The target is a metal-binding protein from Escherichia coli.

Target sequence: MKTGPLNESELEWLDDILTKYNTDHAILDVAELDGLLTAVLSSPQEIEPAQWLVAVWGGADYVPRWASEKEMTRFMNLAFQHMADTAERLNEFPEQFEQLFGLREVDGSELTIVEEWCFGYMRGVALSD

Starting nanobody, numbered sequentially along its chain: QVQLQESGGGLVQAGGSLRLSCAASGNIDNILATGWYRQAPGKERELVAGITSGGSTRYADSVKGRFTISRDNAKNTVYLQMNSLKPEDTAVYYCAVLRLDTSGDYTVEPYWGQGTQVTVSS

Folding the sequences together gives this model.
């Protein structure tokens, strides 16, 4: 697993895979994935990868029948890489949270957050007690 | 700190309706979204419906077409209109708001209501 932020091509690939296997139960895009993973990382309880990976798809019944093992493995590797990068940024560079989603400084300024991110976060909150 | 006051739960016959309310007070700046969750005994907590500050809504598949989430900004209140209720809808319903805290690190924090019981009899 490589480290650091996903590049634009990797983010596009994740969006494409989420679209390819989209259902009414699954998250829509990378912004929603980011919101989900941020909620998992912020949880006071440890959330196991099996739990949040299933939550991406909306339940065990909706996990994709992957076209190949390589496709599944790449999805998991990129999701874990993004999670690790998000954890690092939340600890060391909290202002970079704003850069990913166009947030502005809050004191006296407008705040903009991608609505998909919020739905991802709300999904992740359900995983903790 | 955000305080949430839930109301509207109760006992209703199958096919009936209830309207849940979640009134927010306190430090309500930077509320990003509000969600209604439910938990039945022995089951995992489920996000039922959510509404963002921009007004976008989403619903669990099991409630689509029957439940409607809405917001009254003047009252700082989010509603869940529950129609065509089924015994499977029986649960404790919780509202939660997501608030962005920017006073130090930028964090998102959920604040929960205490829950309201909905019981749907056959």
């Amino acid at each position: 697993m490589k480290t650091g932020p996903l590049n634009e091509s990797e983010l596009e690939w994740l969006d494409d895979i989420l679209t390819k296997y989209n259902t009414d139960h699954a998250i829509l895009d990378v912004a929603e994935l980011d919101g989900l993973l941020t909620a998992v990382l912020s949880s006071p309880q440890e959330i196991e990868p099996a739990q949040w990976l299933v939550a991406v798809w909306g339940g065990a019944d909706y996990v994709p029948r992957w076209a190949s093992e390589k496709e599944m493995t790449r999805f998991m590797n990129l999701a874990f890489q993004h999670m690790a990068d998000t954890a690092e940024r939340l600890n060391e560079f909290p202002e970079q949270f704003e850069q990913l989603f166009g947030l502005r400084e809050v004191d006296g300024s407008e705040l903009t957050i991608v609505e998909e991110w919020c739905f991802g976060y709300m999904r992740g909150v359900a995983l903790s007690d | 700190q955000v305080q949430l006051q839930e109301s509207g739960g109760g006992l209703v016959q199958a096919g009936g309706s209830l309207r849940l309310s979640c009134a927010a007070s306190g430090n309500i700046d930077n509320i990003l979204a509000t969600g209604w969750y439910r938990q039945a005994p022995g089951k995992e907590r489920e996000l039922v419906a959510g509404i963002t500050s921009g007004g976008s809504t989403r619903y669990a598949d099991s409630v689509k077409g029957r439940f409607t989430i809405s917001r009254d900004n003047a009252k700082n209140t989010v509603y869940l209109q529950m129609n065509s209720l089924k015994p499977e809808d029986t649960a404790v319903y919780y509202c939660a708001v997501l608030r962005l805290d920017t006073s130090g690190d930028y964090t998102v924090e959920p604040y929960w209501g205490q829950g309201t019981q909905v019981t749907v009899s056959s």

All structures and outcomes here are computed rather than measured, with each binding change reflecting a model's assessment of the predicted interface.

The first trial makes Pro110Met in the binder's CDR3, where the proline only grazes target Tyr121. Once this mutation is adopted, the binder is predicted to bind more tightly, and the variant becomes the best design so far. Met110 rests against target Tyr121 and Val125, probably because its long, flexible side chain reaches a hydrophobic helix surface that proline cannot cover. Nearby, binder Val108 gains contact with target Phe97 but loses a backbone hydrogen bond to target Tyr121.

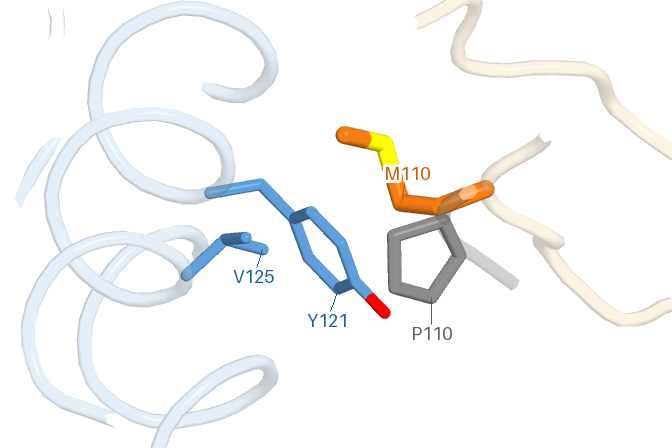
Pro110Met beside target Tyr121 and Val125, with the old side chain gray, the new one orange and target residues blue. Dashes in these pictures mark polar contacts in a single prediction; the discussion ignores those that don't recur across predictions.

The second trial makes Ile51Phe/Arg58Tyr in CDR2. Binder Ile51 has no stable contact, while Arg58 lies against target Leu28 and Phe119 and forms a salt bridge with Glu32, near the target's like-charged Arg123. The predicted verdict is a greatly impaired binder, and the pair is dropped. Tyr58 keeps only the contact with target Phe119, which Phe51 just brushes. Losing the salt bridge is a likely cause, although the bulkier residue at position 51 could contribute.

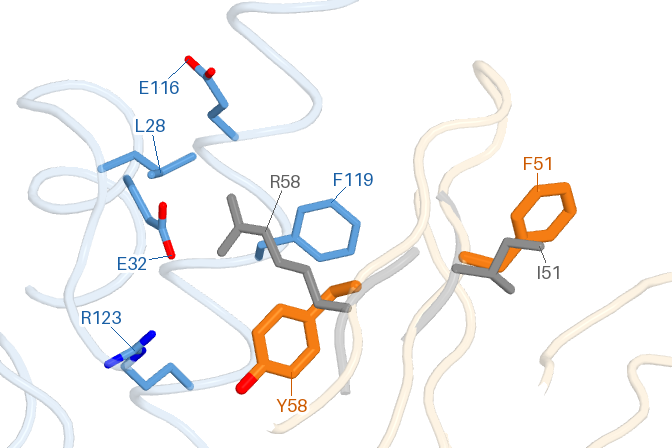
Ile51Phe/Arg58Tyr with target Leu28, Glu32, Glu116, Phe119 and Arg123.

The third trial makes Leu98Ile in CDR3, where the leucine sits against target Cys118 and Tyr121. Carrying it, the binder forms a modelled interaction that about matches that of the best design so far, so Leu98 stays. Isoleucine keeps both contacts and adds target Met122. This hydrophobic patch seems to accept either isomer, and an extra contact need not bring a gain.

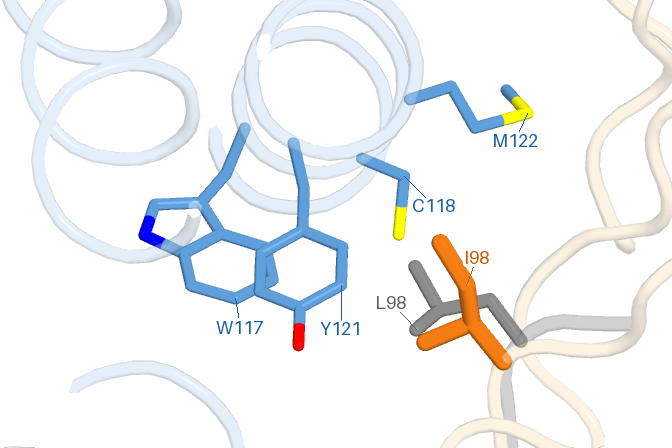
Leu98Ile with target Trp117, Cys118, Tyr121 and Met122.

The fourth trial makes Ala33Glu in CDR1, replacing a small side chain that touches target Met122. With this mutation, the binder is expected to grip the target worse, and alanine is retained. Glu33 finds no lasting partner, and the binder docks differently. A larger, charged group is probably hard to bury against methionine, where it would shed water without gaining a countercharge.

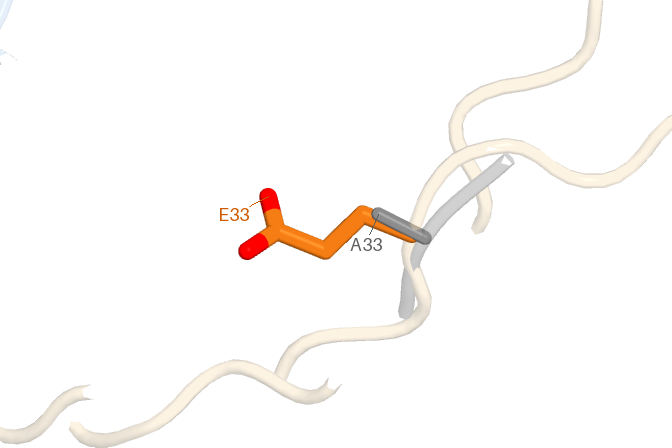
Ala33Glu, with the old binder laid onto the new pose and no target residue close enough to draw.

The fifth trial makes Ile51Val/Tyr106Ile. Binder Ile51 has no consistent partner, and Tyr106 in CDR3 leans on target Glu98. Versus the best design so far, this variant is predicted to be about as good a binder, and it is not kept. Val51 skims target Phe119, while Ile106 meets target Phe97 and Leu111. Binder Asp105 also comes near target Glu95, so charge repulsion may offset the new hydrophobic contacts.

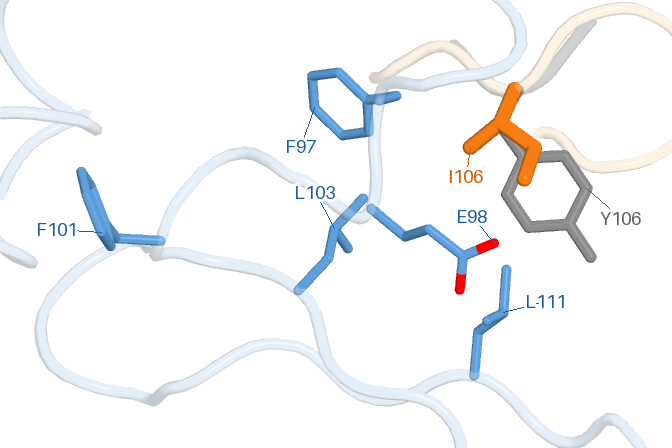
Tyr106Ile with target Phe97, Glu98, Phe101, Leu103 and Leu111.

The sixth trial makes Thr57Ile/Leu98Lys/Val108Phe. Thr57 in CDR2 grazes target Phe119. In CDR3, Leu98 contacts target Cys118 and Tyr121, and Val108 nestles among target Phe97, Trp117 and Tyr121. Once these mutations are in place, the binder is predicted to bind far more loosely, and they are discarded. It cannot be placed reliably on the target, so there are no new contacts to interpret. Burying a lysine or crowding the aromatic patch with phenylalanine could each be responsible.

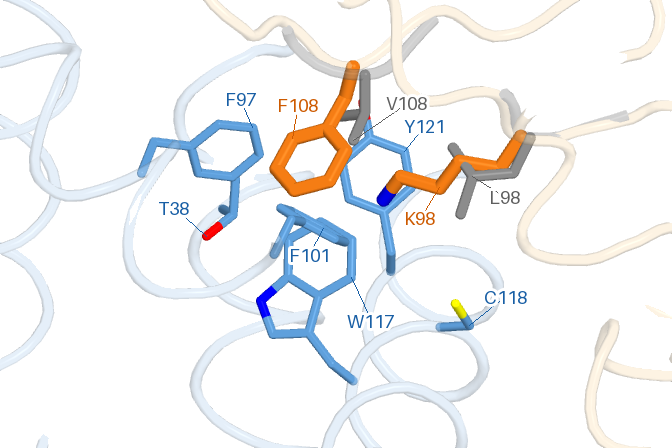
Leu98Lys/Val108Phe laid onto the earlier design's pose, near target Phe97, Trp117, Cys118 and Tyr121.

The seventh trial makes Leu100Ile, at a CDR3 position with no persistent target contact. The computed verdict is an equivalent binder, so the leucine remains. Ile100 reaches target Phe97 and Leu103, but binder Asp105 again approaches target Glu95. As in the fifth trial, added packing and repulsion may cancel.

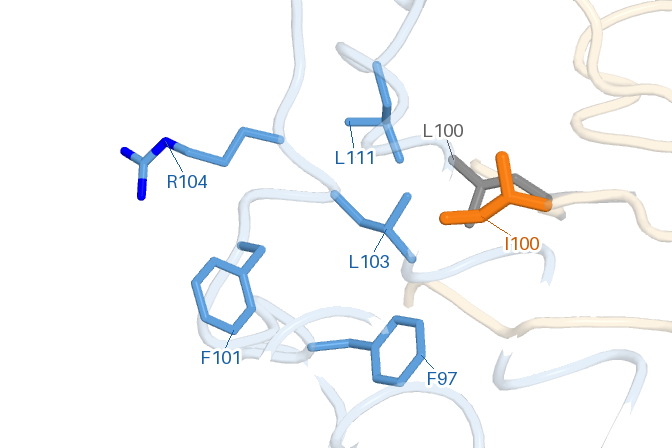
Leu100Ile with target Phe97, Phe101, Leu103, Arg104 and Leu111.

The eighth trial makes Ala33Lys/Thr52Lys/Val108Trp, one mutation in each CDR. Binder Ala33 touches target Met122, Thr52 hydrogen-bonds to target Glu115 and lies against Phe119, and Val108 occupies the target's aromatic patch. Carrying all three, the binder forms a predicted interaction far weaker than that of the best design so far, and none is kept. No dependable binding arrangement emerges. Each mutation enlarges a residue already in contact, so crowding is plausible, but no single one can be blamed.

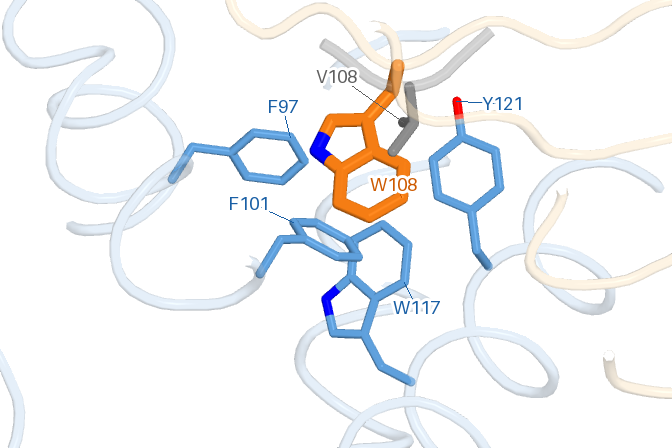
Val108Trp laid onto the earlier design's pose, among target Phe97, Phe101, Trp117 and Tyr121.

The ninth trial makes Gly55Pro/Ser56Gly/Arg58Thr in CDR2. Binder Gly55 brushes target Glu115, Ser56 hydrogen-bonds to that glutamate and touches target Phe119, and Arg58 pairs with target Glu32. With these mutations, the binder is expected to grip much worse, and they are set aside. Pro55 and Gly56 make only glancing contact, and Thr58 retains just target Phe119. Removing both the hydrogen bond and the salt bridge probably deprives the loop of much of its hold on this acidic surface.

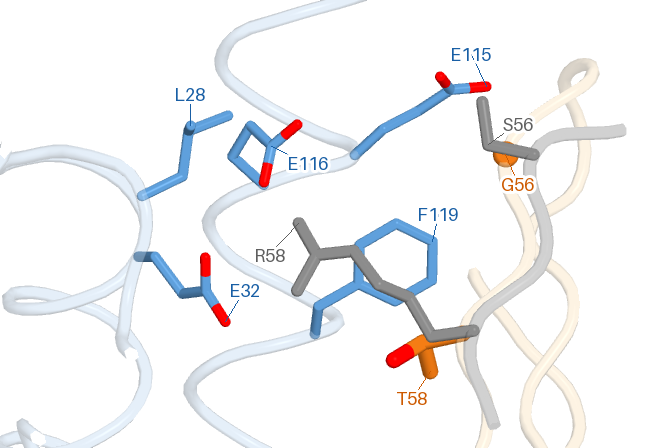
Ser56Gly/Arg58Thr with target Leu28, Glu32, Glu115, Glu116 and Phe119.

The tenth trial makes Gly54Glu/Leu100Tyr/Tyr106Asn. In CDR2, the Gly54 backbone hydrogen-bonds to target Glu115. In CDR3, Leu100 has no regular partner and Tyr106 rests on target Glu98. Versus the best design so far, this variant is predicted to be the stronger binder, and all three mutations are carried forward. Tyr100 spreads over target Phe97, Leu103 and Ile113, while Asn106 lightly touches target Glu95 and Phe97. Glu54 lies against target Glu115 despite their like charges. The tyrosine's packing may outweigh that repulsion, but the trial does not separate the contributions.

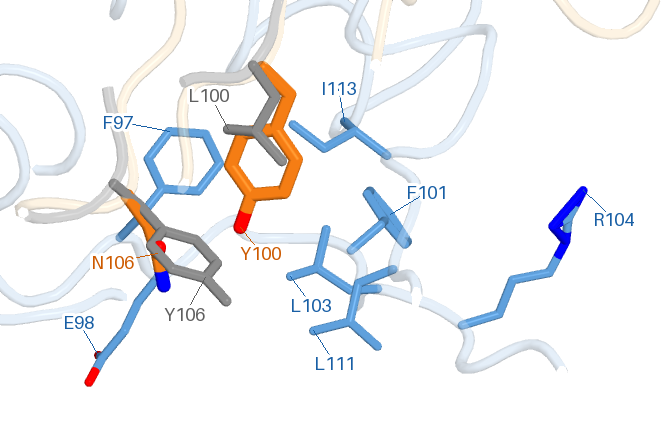
Leu100Tyr/Tyr106Asn with target residues including Phe97, Glu98, Leu103 and Ile113.

The eleventh trial makes Leu32Ser/Val108Leu. Leu32 in CDR1 contacts target Ile113 and Cys118, and binder Val108 contacts target Phe97, Trp117 and Tyr121. Once the pair is introduced, the binder is modelled as binding much as before, and neither is retained. Ser32 hardly reaches the leucine's partners, while Leu108 keeps target Trp117 and Tyr121. Binder Tyr37, in the framework, gains contact with target Met122, which may help compensate for the lost packing.

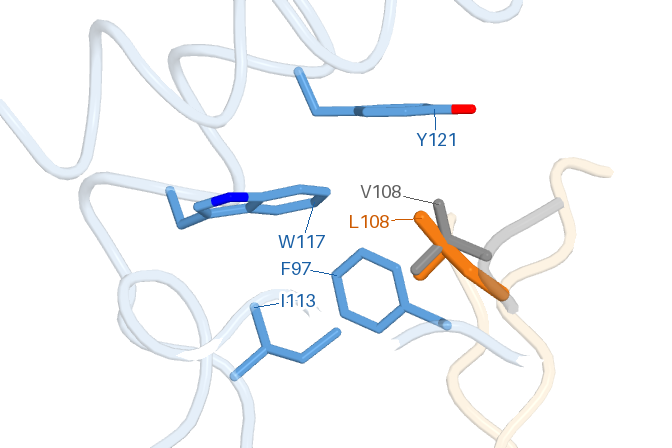
Val108Leu with target Phe97, Ile113, Trp117 and Tyr121.

The twelfth trial makes Gly55Leu/Thr57Pro/Arg58Lys in CDR2. Binder Gly55 and Thr57 skim target Glu115 and Phe119 respectively, and Arg58 holds its salt bridge to target Glu32. The predicted verdict is an equivalent binder, leaving the best design so far unchanged. Lys58 pairs with target Glu32 and Glu116, suggesting that another positive side chain can fill arginine's role. Leu55 adds contacts with target Thr112, Glu115, Glu116 and Phe119, but binder Ser56 loses its hydrogen bond, so gains and losses may balance.

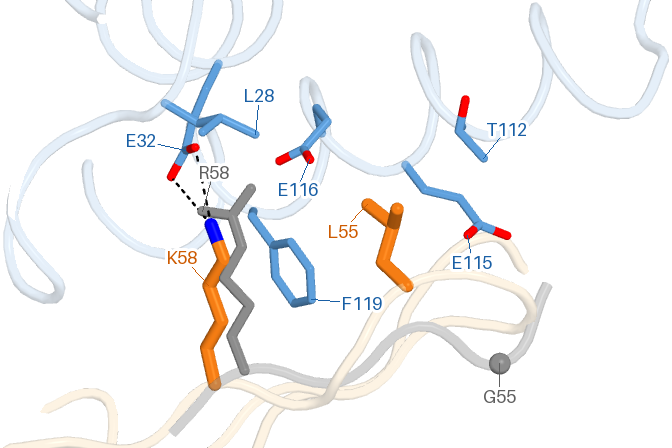
Gly55Leu/Arg58Lys with target Leu28, Glu32, Thr112, Glu115, Glu116 and Phe119.

The thirteenth trial makes Arg99Gln/Met110Glu in CDR3. Binder Arg99 has no sustained contact, and Met110 by now rests only on target Val125. Carrying both mutations, the binder forms a computed interaction stronger than that of the best design so far, which it replaces. Gln99 still has no steady partner, but Glu110 hydrogen-bonds to target Tyr121, whose hydroxyl offers a polar handle on a hydrophobic patch. Farther away, binder Glu54 gains a hydrogen bond to the backbone of target Val114, while binder Thr52 loses its bond to target Glu115. The new bonds may explain the gain, though an indirect effect of Gln99 cannot be excluded.

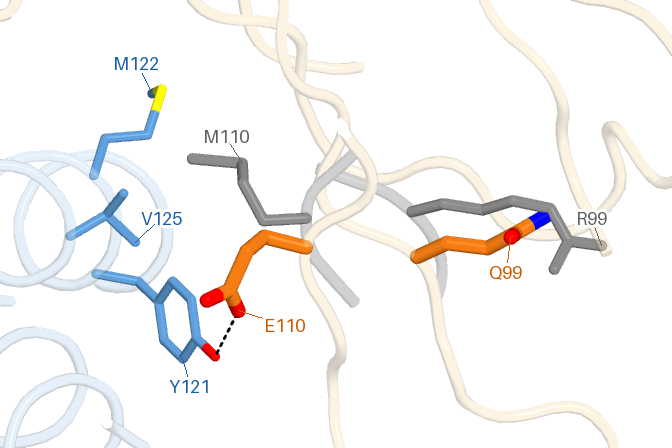
Arg99Gln/Met110Glu with target Tyr121, Met122 and Val125.

The fourteenth trial makes Arg58Met alone. At this point the binder's arginine pairs with target Glu32 and lies against target Phe119. With methionine there, the binder is predicted to grip far worse, so Arg58 stays. Met58 preserves the packing but cannot form the salt bridge, and binder Asn106 also loses hydrogen bonds to the target backbone at Pro94 and Phe97. Read alongside the tyrosine, threonine and lysine variants, this isolated mutation suggests that positive charge is what matters at position 58.

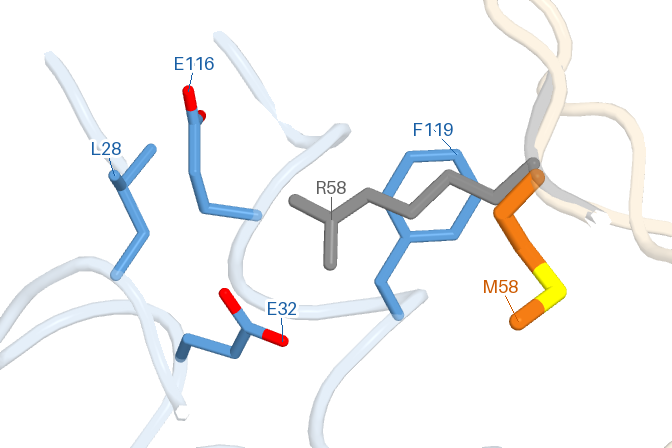
Arg58Met with target Leu28, Glu32, Glu116 and Phe119.

The fifteenth trial makes Tyr100Leu/Asn106Pro/Glu110Met in CDR3. In the best design so far, Tyr100 now hydrogen-bonds to target Gln99 and touches target Phe101, Asn106 bonds to target Pro94, Phe97 and Gln99, and Glu110 bonds to target Tyr121. Once these mutations are made, the binder is expected to bind more loosely, and they are rejected. Leu100 meets target Phe97 and Leu111, Pro106 meets target Phe97, and Met110 covers target Tyr121 and Val125. All three lose their hydrogen bonds, and hydrophobic contact apparently does not make up the difference.

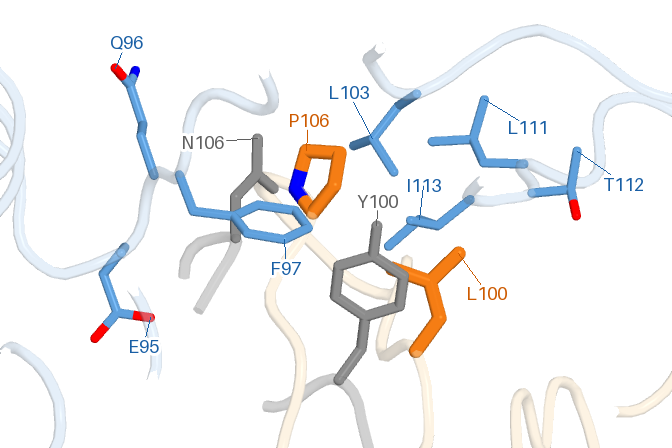
Tyr100Leu/Asn106Pro with target residues including Glu95, Phe97, Leu103 and Leu111.

The sixteenth trial makes Gly104Lys in CDR3, where the glycine just brushes target Glu95. Versus the best design so far, the variant is predicted to be an equally good binder, and glycine is kept. Lys104 forms no lasting contact and probably stays in solvent. Placing a positive charge near an acidic residue does not ensure a salt bridge.

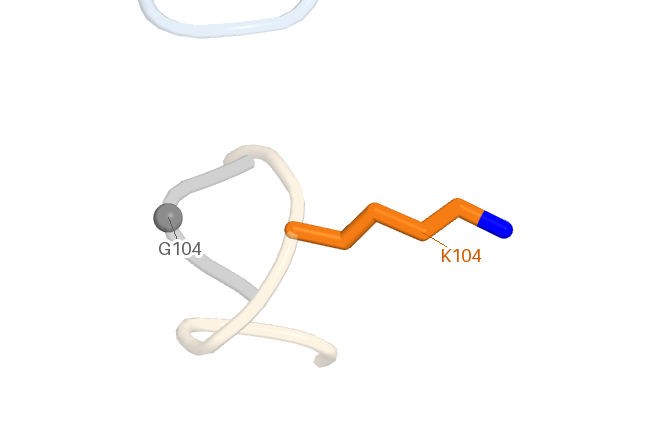
Gly104Lys, with no target residue close enough to draw.

The best design overall comes from the thirteenth trial. It carries Gly54Glu/Arg99Gln/Leu100Tyr/Tyr106Asn/Pro110Glu and is predicted to bind far better than the starting nanobody, with a confidently modelled interface.

Final sequence: QVQLQESGGGLVQAGGSLRLSCAASGNIDNILATGWYRQAPGKERELVAGITSEGSTRYADSVKGRFTISRDNAKNTVYLQMNSLKPEDTAVYYCAVLQYDTSGDNTVEEYWGQGTQVTVSS

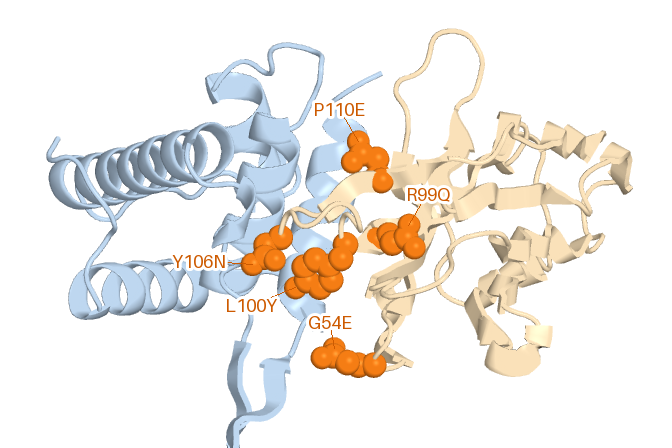
The whole final complex, with the target pale blue, the binder pale orange and side chains that differ from the start as orange spheres.

The predictions favor a binder that covers the target's hydrophobic helix face, including Trp117, Cys118, Tyr121, Met122 and Val125, with side chains of fitting size. On the binder, that means a small residue at position 33 and medium aliphatic residues at 98 and 108, supported by framework Tyr37, Leu47 and Trp112.

Around that core, the clearest preference is for a positive charge at binder position 58, facing target Glu32. Small hydroxyl-bearing residues at binder positions 52 and 56 sit against target Glu115 and Phe119. The predictions also favor hydrogen-bonding side chains in the binder's Glu54, Tyr100, Asn106 and Glu110, although these were tested only in combinations.

They disfavor a neutral residue at position 58, a large charged one at 33, and trading the polar CDR3 contacts together for hydrophobic ones. Lysine at 52 or 98 and bulky aromatics at 108 also look risky, on evidence from combined mutations alone.